# A nanobody against PurS: review of the interface

The binder covered a lysine-rich surface of bacterial PurS, a subunit of phosphoribosylformylglycinamidine synthase. This surface comprised a strand near the C-terminus, a tryptophan on another strand and part of a helix. All structures and binding outcomes here were computed, with no affinity measurements behind them.

Target sequence: MKWEVEVWYKPGVTDAVGDSVKKGVGDLGISGVTSVKTGQVYIIEGKLDKKQIDKICSGLLANGIVQFYKIKKA

Starting nanobody: QVQLQESGGGLVQAGGSLRLSCAASGGTSSILDMAWFRQAPGKAREFAAGIGWDDGTPDYEDSVKGRFTISRDNAKNTMYLQMNSLKPEDTAVYYCAAQVVWYSGSIRPTKVYDYWGKGTQVTVSS

Predicted starting complex, target first:
């Protein structure tokens, strides 16, 4: 079974990588970008149930203070 | 896309029983959880019962616990709600719902369902 996990910064939390990319786009001479947001996608394959995927997310992949995650079957 | 069709609603006397069905079709392999919600006239829609789609683990709102039994038949992609000892306060439109994306609890403290049926009316007369 394949699981798809996305980890994102919570609304209102600074995304420093996204901000650096936005600045870099301007340095390339491209204007008009108002926001860049970044996240991580994990494709986890194995004999795992939802509870085990949730434990991996909450215990390893996401900092629950500043990030949230979403889980779906792939 | 997941499509949901409820059936089994109707009029019943207090103390009676009804069994609701919810047939799921389309991307059903993506379903994580399914649930029944109900909405009484002039009230907000509320969770009544839910079931883990793969493991069959049930969850009940306190006011229906012991009277309602949720179940599933994965071969038919169908969820059921057996409602016993019905009371006039159970009168509501009952909605089937399916969750295919689960969000961490810190950003969404309430259950979020992605697909909804059109609802089936249950009326319990005194």
């Amino acid at each position: 079974m394949k699981w798809e996990v996305e980890v994102w910064y919570k609304p209102g939390v600074t995304d420093a990588v996204g901000d650096s990319v936005k600045k870099g786009v301007g340095d390339l001479g491209i204007s008009g970008v108002t926001s860049v947001k970044t996240g991580q996608v994990y494709i986890i394959e194995g004999k795992l149930d939802k509870k085990q995927i949730d434990k991996i997310c909450s215990g390893l992949l996401a900092n629950g203070i500043v990030q949230f995650y979403k889980i779906k079957k792939a | 896309q997941v499509q949901l069709q409820e059936s089994g609603g109707g009029l019943v006397q207090a103390g009676g029983s009804l069994r609701l069905s919810c047939a799921a079709s389309g991307g059903t392999s993506s379903i994580l959880d399914m649930a029944w919600f109900r909405q009484a006239p002039g009230k907000a829609r509320e969770f009544a019962a839910g079931i883990g789609w793969d493991d069959g683990t049930p969850d009940y709102e306190d006011s229906v616990k012991g009277r309602f039994t949720i179940s599933r038949d994965n071969a038919k992609n169908t969820m059921y709600l057996q409602m016993n000892s019905l009371k006039p306060e159970d009168t509501a439109v009952y909605y089937c719902a399916a969750q295919v994306v689960w969000y961490s609890g810190s950003i969404r403290p309430t259950k979020v369902y992605d697909y909804w049926g059109k609802g089936t009316q249950v009326t319990v007369s005194s």

Residues are numbered sequentially along each chain, not by an antibody scheme. Each variant was compared with its parent, the best design up to that point.

## The target's strand and its flanking lysines

With leucine in place of the binder's Ser104, in CDR3, predicted affinity fell sharply. The serine had packed against the target's Tyr69 and made two hydrogen bonds to its backbone, one from its own backbone and one from its side chain. The variant had no reliable pose. Leucine lacks a hydroxyl and is bulkier, and either difference could have disturbed this close pairing.

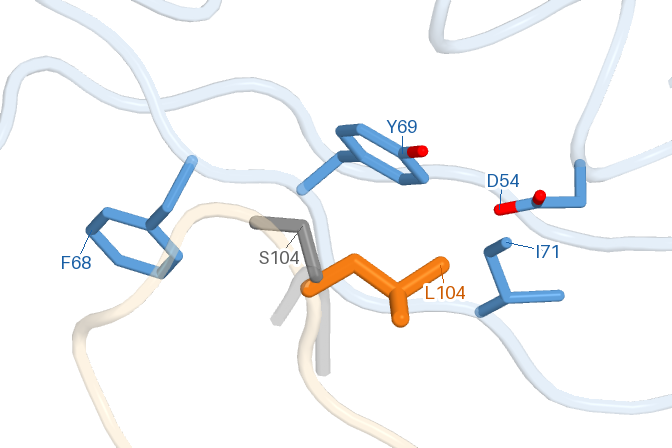
Leucine in place of Ser104 near the target's Asp54, Phe68, Tyr69 and Ile71, with the old side chain gray, the new one orange and target residues blue. These views use one predicted model apiece and draw its polar contacts as dashes; the discussion ignores those that don't recur across predictions.

A variant with isoleucine in place of the binder's Leu32, isoleucine in place of Tyr103 and alanine in place of Ser104 came out far behind in the prediction. In the parent, Leu32 of CDR1 rested on the target's Trp3 and Lys73, and Tyr103 on its Phe68 and Lys70. No dependable complex emerged. Alanine removed the hydroxyl at 104 without adding bulk, but the accompanying substitutions prevented a clean test of that group.

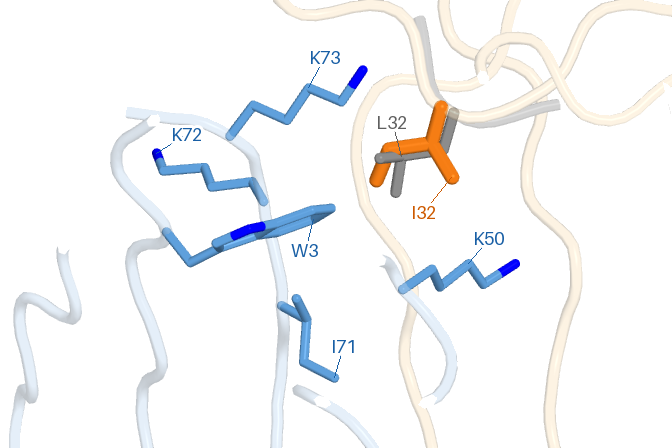
Isoleucine in place of Leu32, with the target's Trp3, Lys50 and Ile71 to Lys73.

Isoleucine in place of the binder's Asp54, in CDR2, made the modelled interaction much weaker. The aspartate had formed a salt bridge with the target's Lys73, which a hydrocarbon side chain cannot do. Since this substitution alone left the pose uncertain, the charge pair was probably an important anchor.

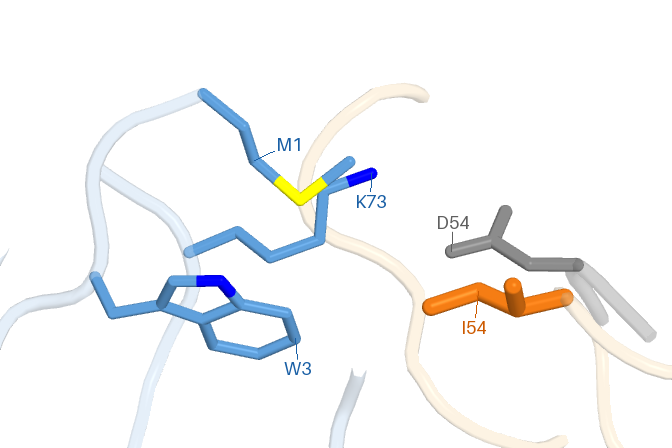
Isoleucine in place of the binder's Asp54, with the target's Met1, Trp3 and Lys73.

Tyrosine in place of the binder's Asp33, together with lysine in place of Ser104, brought a large fall in predicted affinity. Asp33 had formed a salt bridge with Lys50 on the target's helix, and the variant could not be placed with confidence. Removing an acid and adding a base plausibly suited this positive surface poorly, though their effects could not be separated.

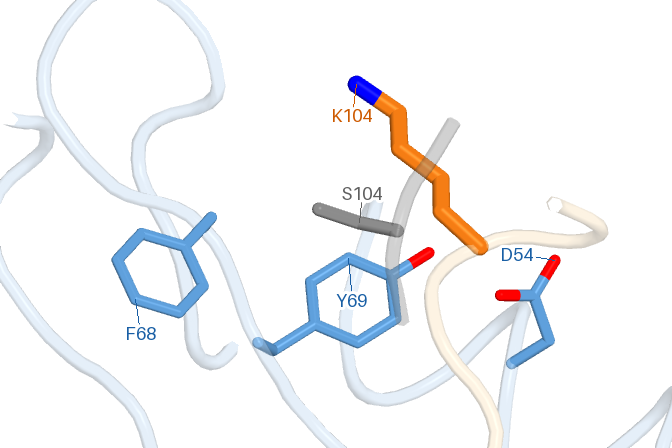
Lysine in place of Ser104, with the target's Asp54, Phe68 and Tyr69.

Tryptophan in place of the binder's Tyr103 left predicted affinity about level, and the parent was kept. The larger ring lay against the target's Phe68 and Lys70, just as tyrosine had. The site apparently had room for extra aromatic surface but gained nothing from it.

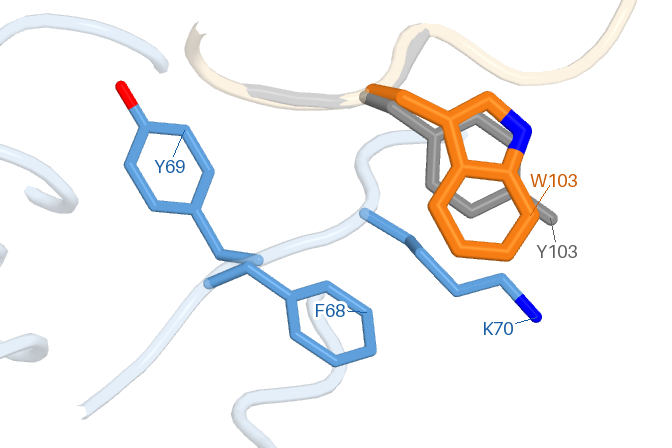
Tryptophan in place of Tyr103, with the target's Phe68, Tyr69 and Lys70.

## Around the target's Trp3, Phe68 and Lys73

The modelled interaction became far weaker with arginine in place of the binder's Leu32. Leucine had offered a nonpolar surface to the target's Trp3 and Lys73, whereas the arginine variant found no convincing pose. A longer, positively charged side chain beside that lysine may have caused both crowding and repulsion.

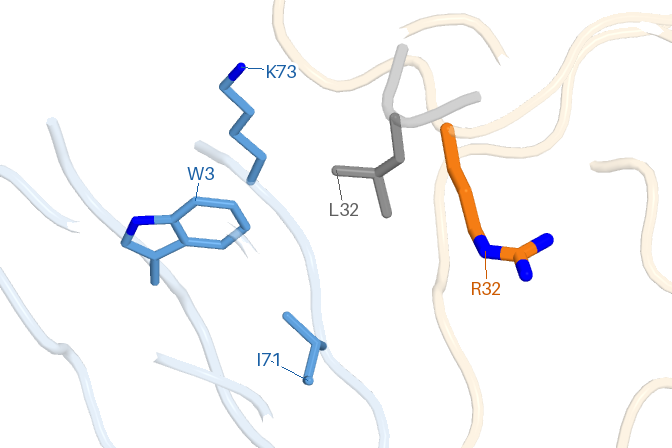
Arginine in place of Leu32, with the target's Trp3, Ile71 and Lys73.

Serine in place of the binder's Asp54 and leucine in place of Ile107, in CDR3, together came out behind in the prediction. The salt bridge to the target's Lys73 and the packing on its Phe68 both disappeared, and neither new residue held a steady contact. The result agreed with a need for the acid, although position 107 may have contributed.

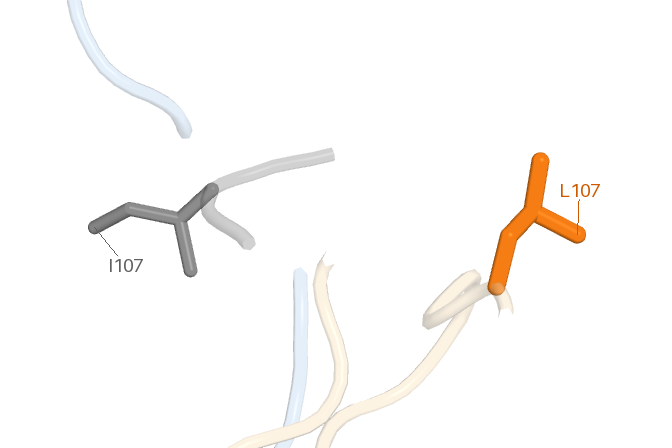
Leucine in place of Ile107, with the old binder laid onto the new pose and no target residue near enough to draw.

Predicted affinity fell with valine in place of the binder's Leu32 and threonine in place of Val101, in CDR3. Valine at 32 still touched the target's Lys73 but no longer reached Trp3. Threonine kept the contact with the target's Lys70 and lost the one with Lys72. A shorter side chain at one site and a more polar one at the other seemed to thin the packing.

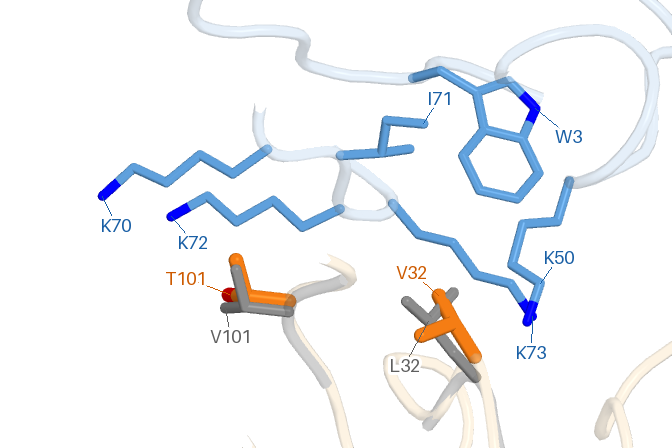
Valine in place of Leu32 and threonine in place of Val101, with the target's Trp3, Lys50 and Lys70 to Lys73.

## Between helix and strand, and along CDR3

With tyrosine in place of the binder's Trp102, predicted affinity rose, and this variant became the parent. Tryptophan had packed on the target's Ile71 and shared a backbone hydrogen bond with it. Tyrosine kept both interactions and also packed on the target's Lys50 and Tyr69. Elsewhere, the binder's Asp55 gained a salt bridge to the target's Lys51, and its Gln99 a hydrogen bond to Lys50. The smaller ring may have let the binder settle more favorably against the helix.

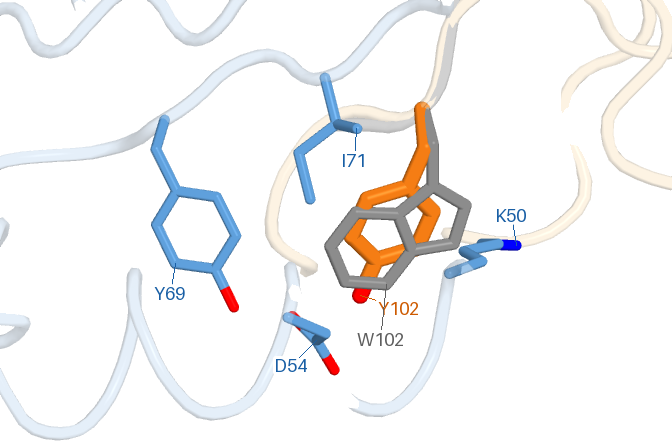
Tyrosine in place of Trp102, with the target's Lys50, Asp54, Tyr69 and Ile71.

Alanine in place of the binder's Thr110 made no clear difference to the prediction and was not retained. Neither residue touched the target consistently. The binder's Gln99 lost its bond to the target's Lys50, while Tyr102 and Tyr103 lost their packing on the target's Tyr69 and Phe68, respectively. Those contacts were perhaps individually minor.

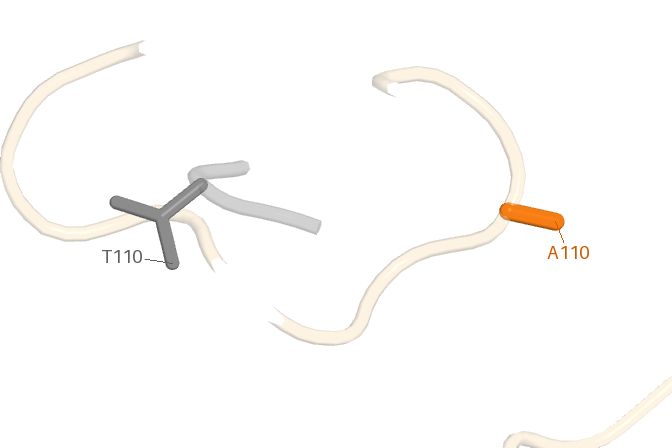
Alanine in place of Thr110, with the old binder laid onto the new pose and no target residue within drawing range.

Threonine in place of the binder's Ser29, glycine in place of Asp54 and isoleucine in place of Val101 weakened the modelled interaction greatly. Ser29, in CDR1, had only grazed the target's Lys73, Asp54 had paired with it, and Val101 had packed on Lys70. No trustworthy pose remained. Losing the acid was a likely cause, given the earlier variants at 54, but it was not isolated here.

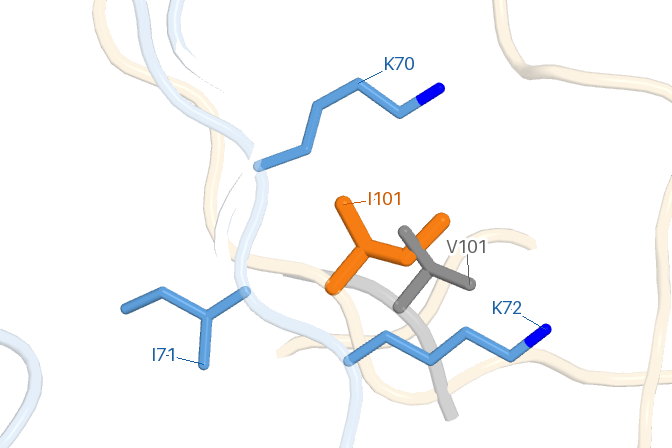
Isoleucine in place of Val101, with the target's Lys70, Ile71 and Lys72.

A variant with glycine in place of the binder's Gln99, glutamate in place of Tyr103 and glutamine in place of Pro109 came out ahead in the prediction. All three were carried forward. Glycine gave up the hydrogen bond to the target's Lys50, and position 109 made no lasting contact before or after. Glutamate kept the packing on the target's Phe68 and Lys70, and its charge may have suited the nearby lysines, although no salt bridge appeared. The binder's Ser29 gained a backbone hydrogen bond to the target's Lys73 as Ile31 lost its own, and Ile107 left Phe68. No single substitution could be credited.

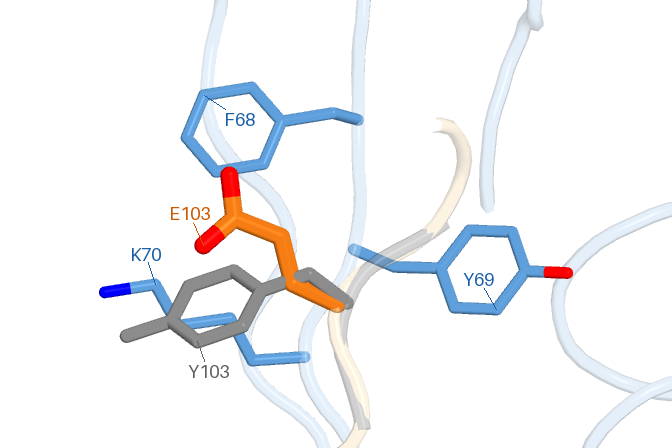
Glutamate in place of Tyr103, with the target's Phe68, Tyr69 and Lys70.

Predicted affinity held roughly steady with serine in place of the binder's Thr57 and tryptophan in place of Tyr113, so the parent stood. Thr57, in CDR2, had only brushed the target's Lys51, and serine made no stable contact. Neither aromatic residue at 113 engaged the target, so there was apparently little to lose.

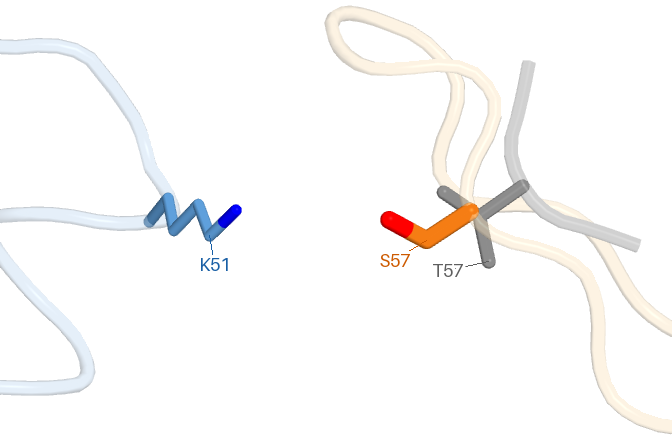
Serine in place of Thr57, with the target's Lys51.

Valine in place of the binder's Leu32, combined with tryptophan in place of Tyr102, made the modelled interaction weaker. In this parent, leucine touched the target's Trp3, Lys50 and Lys73, of which valine kept only Lys73. Tryptophan retained all of tyrosine's contacts and added the target's Asp54, while the binder's Ile31 regained its bond to Lys73. These added contacts did not rescue the variant. Earlier results cast suspicion on both substitutions.

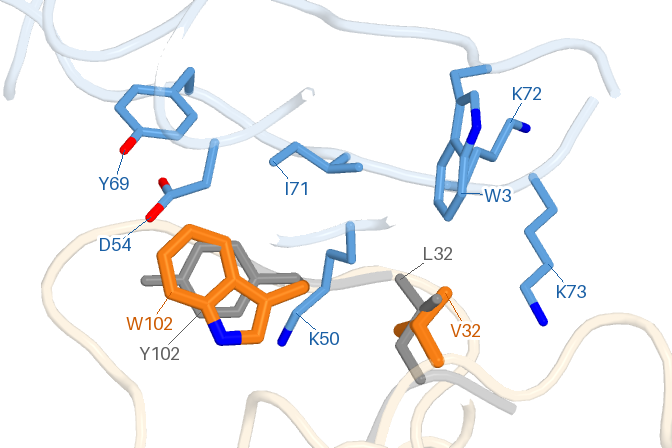
Tryptophan in place of Tyr102 and valine in place of Leu32, with target residues including Trp3, Lys50, Asp54, Tyr69, Ile71 and Lys73.

## The periphery of the loops

Glycine in place of both Ile107 and Val112 in the binder raised predicted affinity, giving a new parent. Neither position had a steady target contact before or after. The binder's Ile31 recovered its backbone hydrogen bond to the target's Lys73, but it had also done so in the preceding variant, so the contacts did not explain the gain. Greater freedom in CDR3 was one possibility.

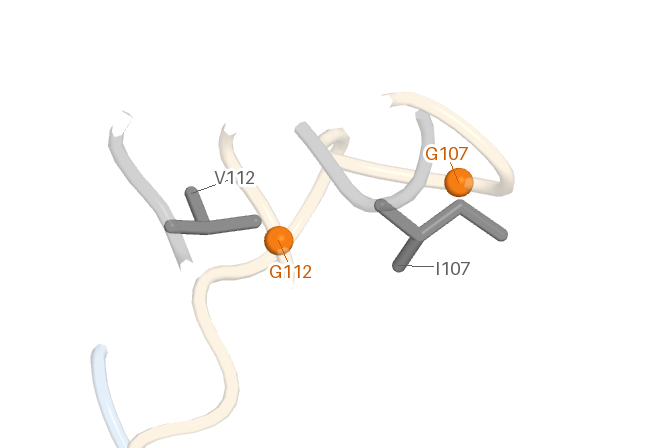
Glycine in place of Ile107 and Val112, with no target residue close enough to draw.

Arginine in place of the binder's Ser29, leucine in place of Ser106 and tryptophan in place of Tyr113 left the variant far behind in the prediction, with no secure pose. Of the original residues, only Ser29 had a steady contact, its backbone hydrogen bond to the target's Lys73. Tryptophan at 113 had been tolerated in another variant, which pointed toward repulsion from the arginine or an effect of leucine on the loop's shape.

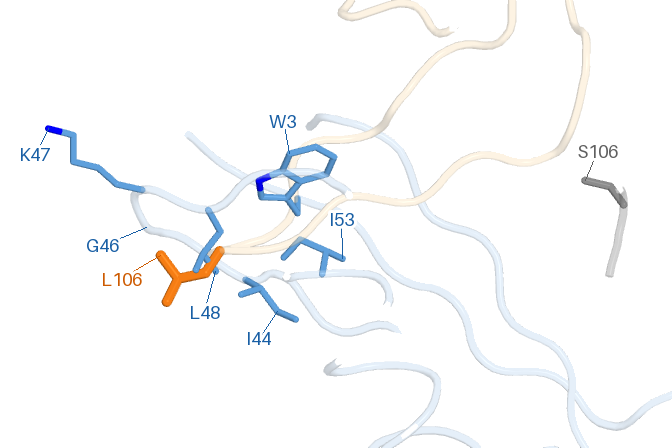
Leucine in place of Ser106, with the variant laid onto the earlier design's pose and the target's Trp3, Ile44, Gly46, Lys47, Leu48 and Ile53 drawn.

## What the PurS surface favors

The best design differed from the start by Gly99, Tyr102, Glu103, Gly107, Gln109 and Gly112, all in CDR3. It came out far ahead of the starting nanobody in the prediction, with a confidently modelled interface.

Final nanobody: QVQLQESGGGLVQAGGSLRLSCAASGGTSSILDMAWFRQAPGKAREFAAGIGWDDGTPDYEDSVKGRFTISRDNAKNTMYLQMNSLKPEDTAVYYCAAGVVYESGSGRQTKGYDYWGKGTQVTVSS

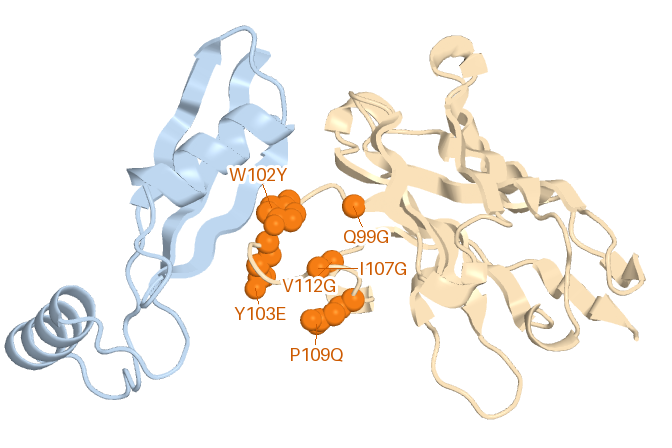
The final complex, with the target pale blue, the binder pale orange and side chains that differ from the start as orange spheres.

The predictions favored acidic binder residues facing the target's lysines: Asp33 with Lys50, Asp54 with Lys73 and Asp55 with Lys51. Only the acid at 54 was tested alone. The binder's Ser29 and Ile31 added backbone hydrogen bonds to Lys73, and its Thr57 a hydrogen bond to Lys51.

They also favored CDR3 pairing with the target's strand through backbone hydrogen bonds, from Tyr102 to Ile71 and from Ser104 to Tyr69. Tyrosine was preferred to tryptophan at binder position 102, and every variant that replaced the small, polar Ser104 was predicted to bind far more weakly. For nonpolar packing, the models preferred the binder's Leu32 against the target's Trp3 and Lys73, and its Val101 against Lys70 and Lys72, though 101 was never changed alone. Binder position 103 accepted either an aromatic ring or glutamate over the target's Phe68 and Lys70.

The predictions argued against removing the binder's paired acids, shortening Leu32, replacing Ser104 or bringing positive charge near the target's lysines.